User: The target is a phosphopantetheine-binding protein from Streptomyces: MPVDGTTAAEAVLAAFKDVTGDTAPRGLDTLPQDVGEWTSLAHVRLVHAIEQQLGCELPERFLAVGPSLGELAAAAGTGGGTA

The starting antibody Fv is: VH: QVQLPESGPRLVKPSETLSLTCSVSGESISNSGYSWTWIRQHPGKGLEWIGNIHHDGRTAYSPSLKTRLTISIDTSKNQFYLRLNSATAADTAVYYCARIRIILSGGRLYIVGMDVWGQGTTVTVSS VL: DIVMTQSPLSLPVTPGEPASISCRSSQSFLHSNGNAFIDWYLQKPGQSPQLLIYLVSKRASGVPDRFSGSGSGTYFTLKISRVEAEDVGVYYCMQDMHQPPTFGQGTKVEIK

This is the structural model for those sequences.
Amino acid sequence: MPVDGTTAAEAVLAAFKDVTGDTAPRGLDTLPQDVGEWTSLAHVRLVHAIEQQLGCELPERFLAVGPSLGELAAAAGTGGGTA
Amino acid sequence: QVQLPESGPRLVKPSETLSLTCSVSGESISNSGYSWTWIRQHPGKGLEWIGNIHHDGRTAYSPSLKTRLTISIDTSKNQFYLRLNSATAADTAVYYCARIRIILSGGRLYIVGMDVWGQGTTVTVSS
Amino acid sequence: DIVMTQSPLSLPVTPGEPASISCRSSQSFLHSNGNAFIDWYLQKPGQSPQLLIYLVSKRASGVPDRFSGSGSGTYFTLKISRVEAEDVGVYYCMQDMHQPPTFGQGTKVEIK
């Protein structure tokens, strides 16, 4: 079972910066409309980076642009390690 | 039979706007599995990414061009556009449009890359 | 920006022999055992670039099996098992993981 959600949150924020080139302006509350560089392509890169970093597989509903960074982190933290 | 011909003026004067059109044929520009890209190649040099656009109008731009750059899309004409303001001689290049394909395989999304390219159009910025 | 460095920059080849091109990134891509968005393109003389390899090692549709890609971390390689005359041109690697996407400087392959 995951040790803490902070590790997932840290990984998501780092991946976001790597993929988009920007620090998330609202941290985990950051939404796609907050960052112009968060395109559909950036989202595919972001999901891939999160899954590789955390050894998880996000549900298909997170593969489209829409969720906040916090929602992505929660999904990765709750289902990633043993799924 | 997807084709991506580029069109627009081949000679642009310094300080004017470089404007190009990519006309997509053989498929719909509105397909959510694709993203639409501008690439350029300076004389005797390699390839440089300019930016991309999705059918919903969302864009990403090269940081070095961002302040002068607009990419736009018209889904009713099946076209997307490049506008680069304040042209200089450094903007002389062959300009390509390209399609990026995203596929779903084994429940995961992958970027295939630029799997279709236009023929390229040379733009010269000169007095 | 991630710098992609290709080696060699010029590669004279004899038809029928193998060829190898390397591409090194200035940063490692994130995860040690994951796929990276690394592409290889060929620009034949007078033509537009064409996609050969995506996701490090997957051949694009219609690309002959003499082309293969491999690598991880900071090092990636394109191999041609038996060069043919139509393989001449400039080969580019590209990373499409970090904004902005960046290309290597190109490797010119020509028949000697």

Where do they meet?

Advisor: Mostly along the target's helices. VH CDR3 covers hydrophobic Leu41, Val44 and Leu63 and reaches acidic Glu51, while VH CDR2 meets the backbone at Pro32 and Trp38. The VL loops lie against Asp18 to Thr20 and Arg45 to Gln53.

Antibody residues carry VH or VL, numbered sequentially along each chain; unprefixed residues are the target's. All structures and binding effects here are computed, not measured.

User: What does a first step of VH Ile100Leu with VH Tyr110Phe do?

Advisor: Predicted affinity decreases. In the parent, the best design so far, VH Ile100 rests on Leu41, while VH Tyr110 has no stable target contact. The variant cannot be placed reliably, and neither replacement can be singled out.

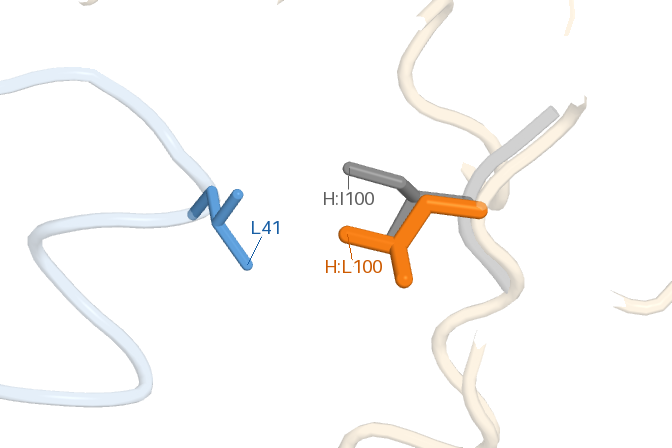
VH Ile100Leu beside target Leu41, with the old side chain gray, the new one orange and the target blue. Each close-up shows one of several predicted models, with close polar atoms joined by dashes; the description keeps to bonds found in a majority of the models.

User: And VH Arg108Trp with VL His98Met?

Advisor: The calculation disfavors them. VH Arg108 forms a salt bridge with Glu51, and VL His98 hydrogen-bonds to the Asp18 backbone. Hydrophobic replacements probably forfeit these interactions, though the new arrangement is uncertain.

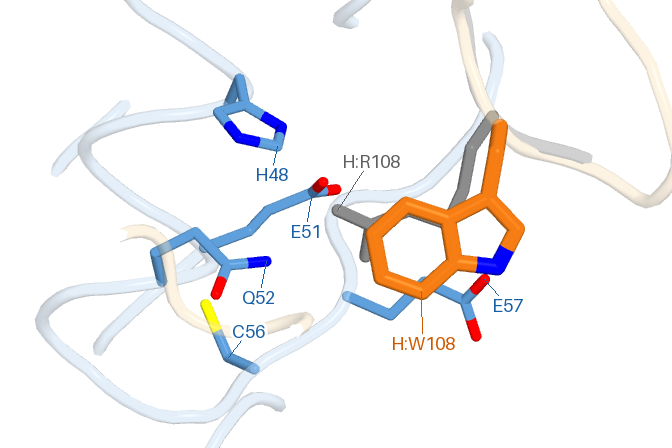
VH Arg108Trp overlaid on the parent's pose, near target His48, Glu51 and Glu57.

User: What about VH Ile102Arg with VH Gly106Thr?

Advisor: Predicted affinity is about unchanged, so the parent stays. The arginine keeps Val44 but loses Leu41, and the threonine finds no lasting partner. VH Arg108 gains a salt bridge with Glu57, so gains may offset losses.

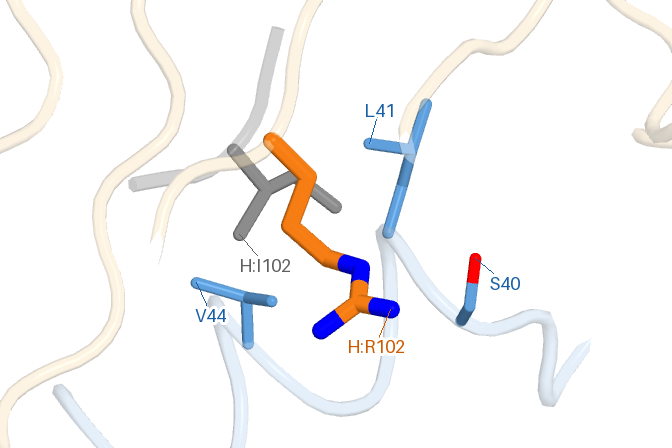
VH Ile102Arg near target Ser40, Leu41 and Val44.

User: VH Leu104Ile with VL Phe37Leu?

Advisor: This variant is predicted to bind more weakly. VH Leu104 only grazes Glu60 and Leu63, whereas VL Phe37 lies against Arg45 and His48. Losing that ring could matter, but the replacements come together and yield no dependable structure.

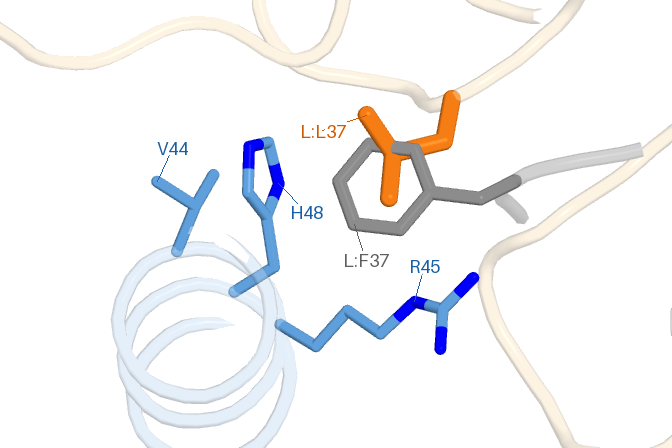
VL Phe37Leu near target Val44, Arg45 and His48.

User: How does VL Asp96Ser fare?

Advisor: Predicted affinity increases, and this becomes the parent. Serine gives up the salt bridge to Arg45 but keeps the hydrogen bond from its own backbone. Nearby, VL Gln99 shifts its backbone pairing from Val19 to Asp18 and gains Gly21. Some contacts elsewhere disappear, yet a small neutral residue may let this loop settle better.

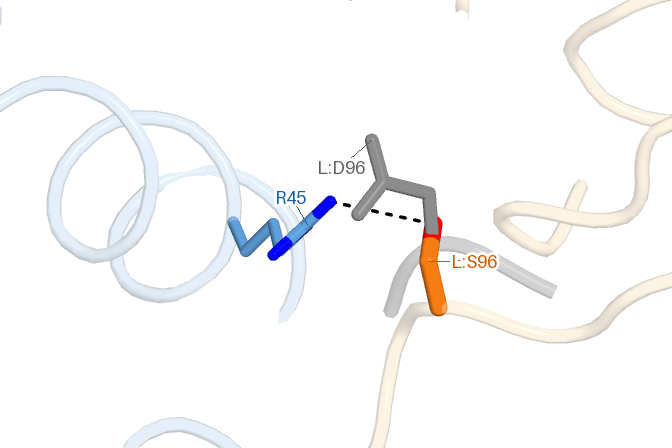
VL Asp96Ser beside target Arg45.

User: What happens with VH Gly106Glu?

Advisor: It is disfavored by the calculation. Neither residue at this CDR3 position holds a target contact, so the contacts leave the decline unexplained.

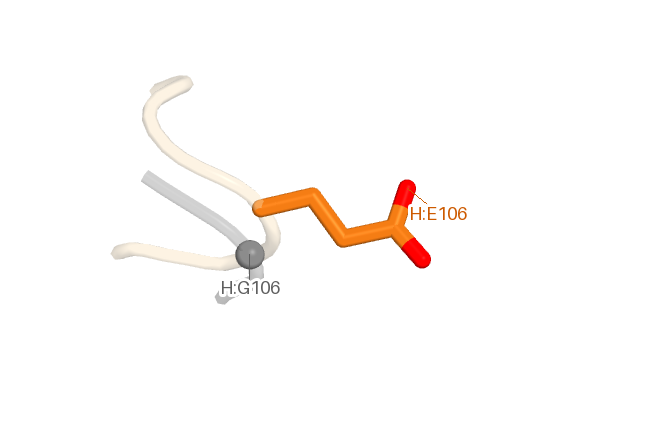
VH Gly106Glu, with no target residue close enough to draw.

User: And VL Leu30Asn?

Advisor: Predicted binding is much the same, and the parent stays. Leucine only brushes Ala49, Gln52 and Gln53, and asparagine only Gln52, suggesting that little depends on this side chain.

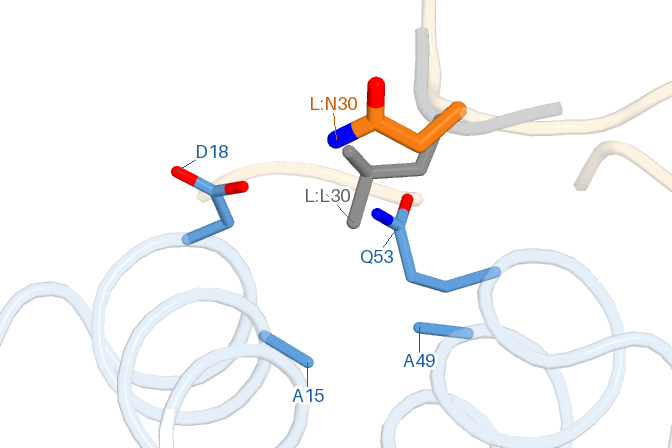
VL Leu30Asn near target Asp18, Ala49 and Gln53.

User: What about VH Arg108Gln with VL Ser96Arg?

Advisor: Predicted affinity decreases sharply. In this parent, VH Arg108 pairs with Glu57 and the VL Ser96 backbone bonds to Arg45. No reliable complex emerges. Removing a positive charge near glutamate could hurt, as could adding a bulky one near Arg45.

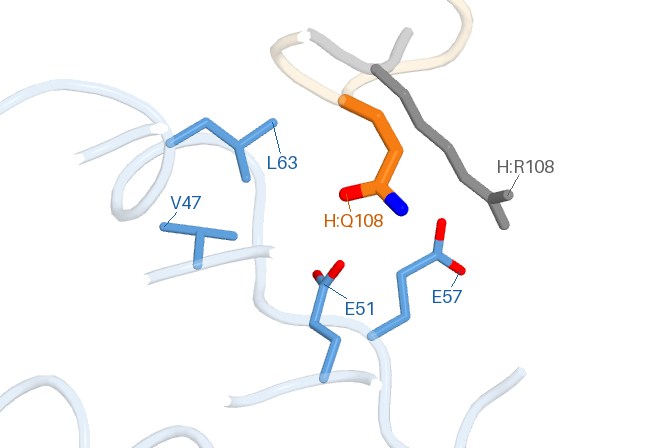
VH Arg108Gln overlaid on the parent's pose, near target Glu51, Glu57 and Leu63.

User: VL Gly34Asn?

Advisor: The calculation is indifferent, so glycine stays. Neither residue steadily engages the target from this spot in CDR1.

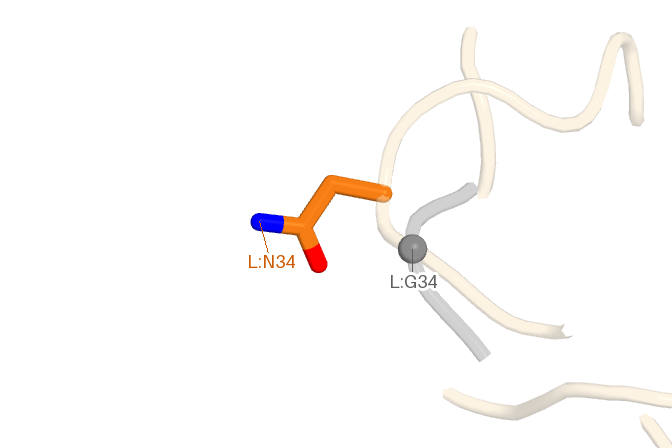
VL Gly34Asn, with the parent overlaid on the new pose and no target residue close enough to draw.

User: What does VH Arg108Ser do alone?

Advisor: It is predicted to bind far more weakly. Short, neutral serine cannot reproduce the salt bridge to Glu57. The variant's placement is uncertain, but this step isolates the arginine's importance.

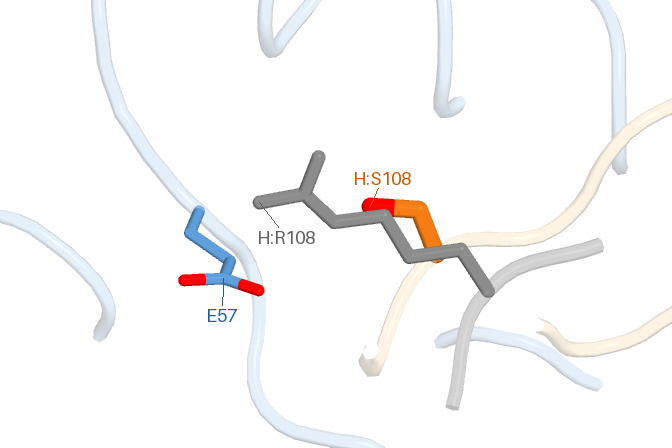
VH Arg108Ser beside target Glu57.

User: And VH His55Asn with VL His31Arg?

Advisor: The calculation favors the pair, and both enter the parent. VH position 55 has no stable target contact before or after, while VL position 31 moves its packing from Gln52 to Gln53. Arginine's reach may suit this polar helix end, but either replacement could be responsible.

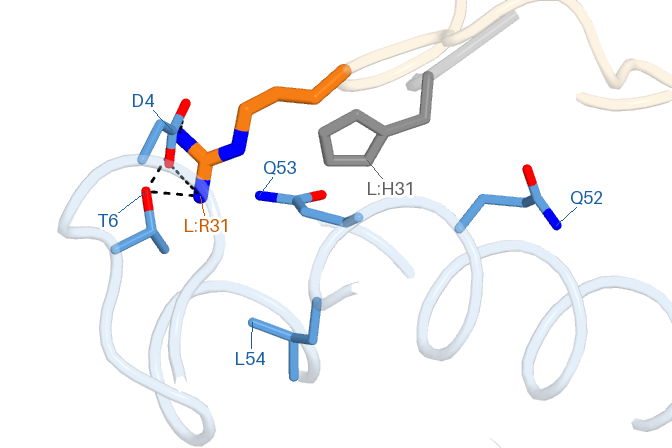
VL His31Arg near target Asp4, Gln52 and Gln53.

User: How about VL Gln99Arg?

Advisor: Predicted affinity holds roughly level, so glutamine stays. Arginine keeps the Asp18 backbone pairing and Thr20 packing, loses Gly21, and adds a hydrogen bond to the Thr20 backbone and a salt bridge with Glu37. The cost of stripping water from charged groups may cancel those gains.

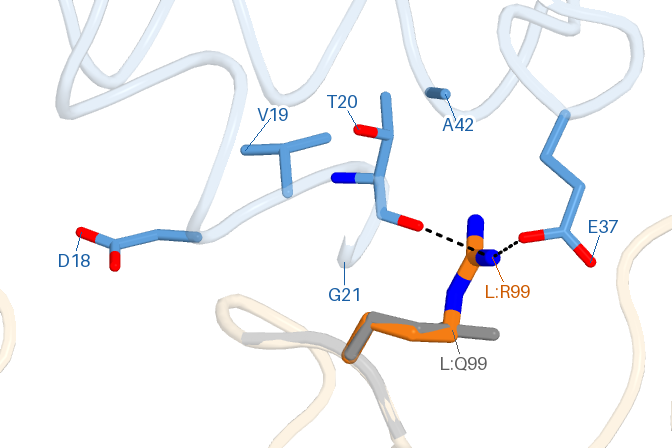
VL Gln99Arg near target Asp18, Thr20, Gly21 and Glu37.

User: VL Ser32Asn?

Advisor: It is predicted to bind more tightly and is carried forward. Serine has no steady partner, whereas asparagine hydrogen-bonds to the Gln52 backbone. The longer amide side chain apparently spans a gap that serine cannot.

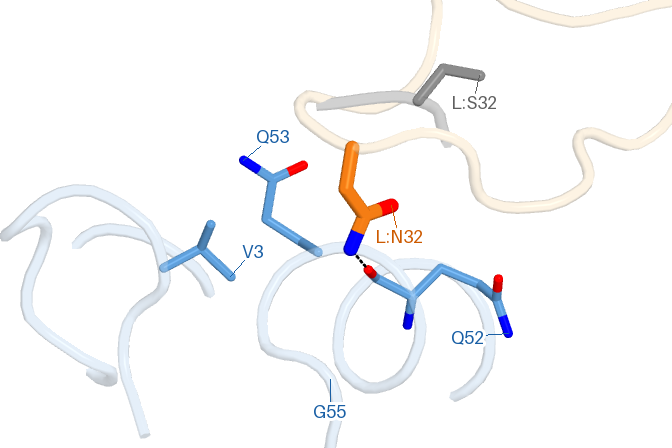
VL Ser32Asn near target Gln52 and Gln53, with the parent overlaid on the new pose.

User: What happens with VH Ile111Phe?

Advisor: The calculation strongly disfavors it. Isoleucine nestles against Leu41, Val44 and Arg45 at the heart of the site. A rigid ring may not fit there, though there is no trustworthy model of the variant to confirm this.

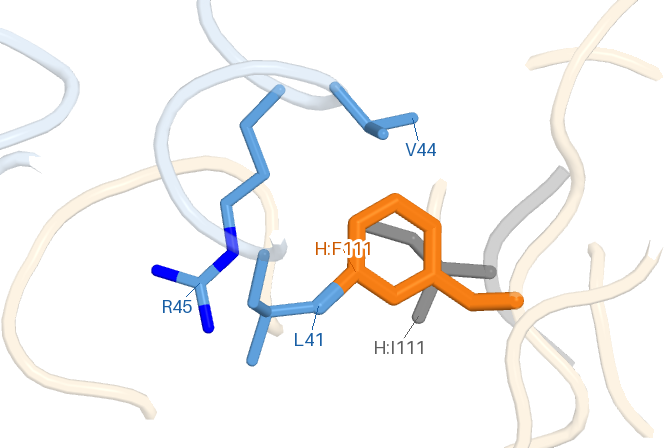
VH Ile111Phe near target Leu41, Val44 and Arg45.

User: And VH Ser35Tyr with VL Arg31Tyr?

Advisor: Predicted affinity decreases greatly. Where serine skims Leu41, the VH tyrosine adds packing and hydrogen bonds across Thr39 to Leu41. The VL tyrosine still touches Gln53, but loses the backbone hydrogen bond to it and the Asp4 salt bridge that arginine makes in this parent. VH Leu109 also leaves Leu63. The losses seem to dominate, though the replacements cannot be judged separately.

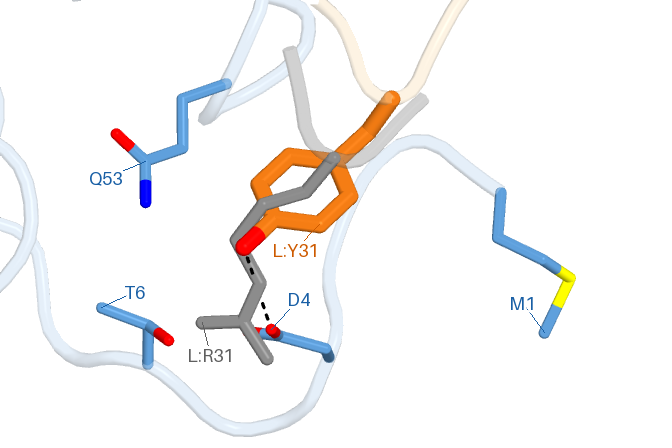
VL Arg31Tyr near target Asp4, Thr6 and Gln53.

User: What about VH Ile100Tyr?

Advisor: It is predicted to bind much more weakly. Tyrosine retains the contact with Leu41, and VH Ser35 and VH His54 even gain contacts there, so these interactions do not explain the result. The larger ring may strain the packing.

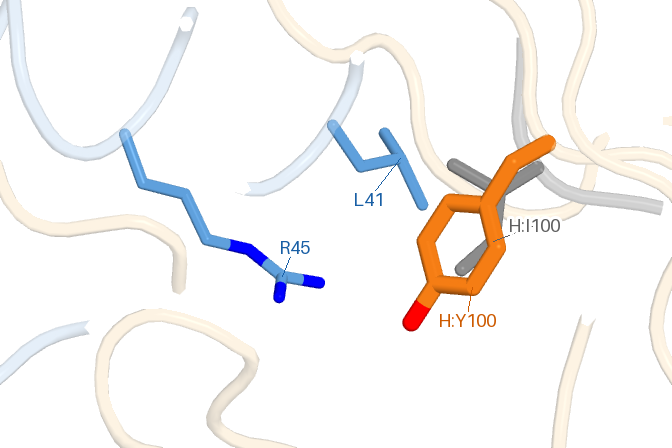
VH Ile100Tyr near target Leu41 and Arg45.

User: VH Arg58Met?

Advisor: This step is heavily disfavored by the calculation. Arginine hydrogen-bonds to the backbone of Pro32, Val35 and Trp38. Methionine merely rests against Gly36 and Thr39, and its lack of side-chain donors probably accounts for the drop.

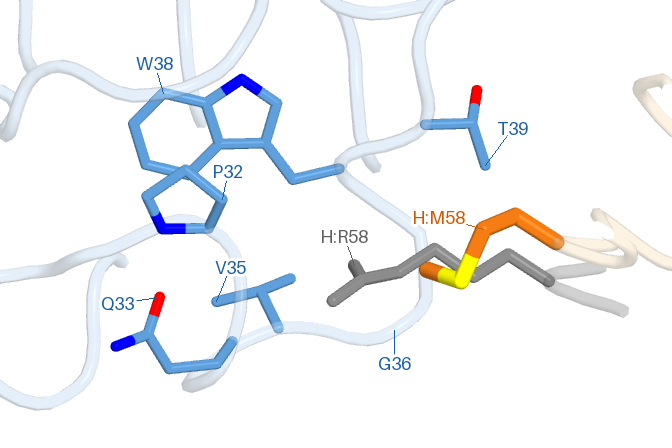
VH Arg58Met near target Pro32, Val35, Gly36, Trp38 and Thr39.

User: And VH Arg108Tyr?

Advisor: Predicted affinity decreases steeply. In this parent, arginine forms salt bridges with both Glu51 and Glu57. Tyrosine touches and hydrogen-bonds to Glu57 but is neutral. Together with the serine result, this suggests that the acidic patch needs a positive charge.

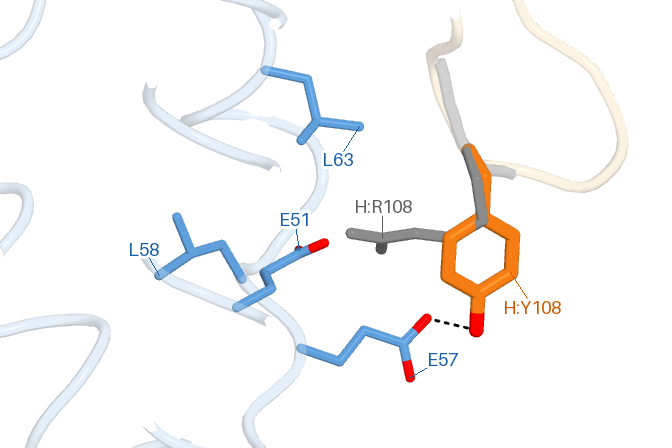
VH Arg108Tyr near target Glu51, Glu57, Leu58 and Leu63.

User: Which design comes out best?

Advisor: The one carrying VH His55Asn with VL His31Arg, VL Ser32Asn and VL Asp96Ser: VH: QVQLPESGPRLVKPSETLSLTCSVSGESISNSGYSWTWIRQHPGKGLEWIGNIHNDGRTAYSPSLKTRLTISIDTSKNQFYLRLNSATAADTAVYYCARIRIILSGGRLYIVGMDVWGQGTTVTVSS VL: DIVMTQSPLSLPVTPGEPASISCRSSQSFLRNNGNAFIDWYLQKPGQSPQLLIYLVSKRASGVPDRFSGSGSGTYFTLKISRVEAEDVGVYYCMQSMHQPPTFGQGTKVEIK

It is predicted to bind far more tightly than the start, with moderate confidence in the modeled interface.

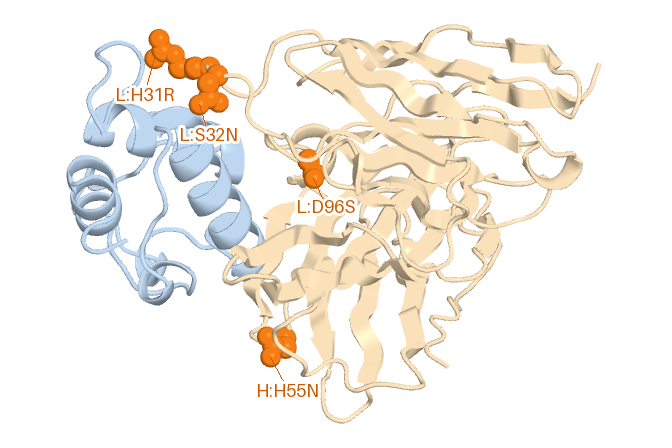
The whole final complex, with the target pale blue, the antibody pale orange and side chains that differ from the start as orange spheres.

User: What does this target want from a binder?

Advisor: The predictions favor an aliphatic center flanked by arginines. VH Ile100 and VH Ile111 cover the patch around Leu41 and Val44, alongside VH Leu109 and the apparently more tolerant VH Ile102. VH Arg108 supplies positive charge to Glu51 and Glu57, and VH Arg58 donates hydrogen bonds to the backbone between Pro32 and Trp38.

On the light chain, they favor small, neutral VL Ser96 beside Arg45 and the amide of VL Asn32 at Gln52. Positive VL Arg31 near Asp4 and Gln53, and aromatic VL Phe37 against Arg45 and His48, also look useful, though that evidence comes from paired replacements.

They argue against aromatic rings at VH positions 100 and 111, neutral replacements for the VH arginines at 58 and 108, and glutamate at VH position 106. Extra contacts alone do not reliably raise predicted affinity.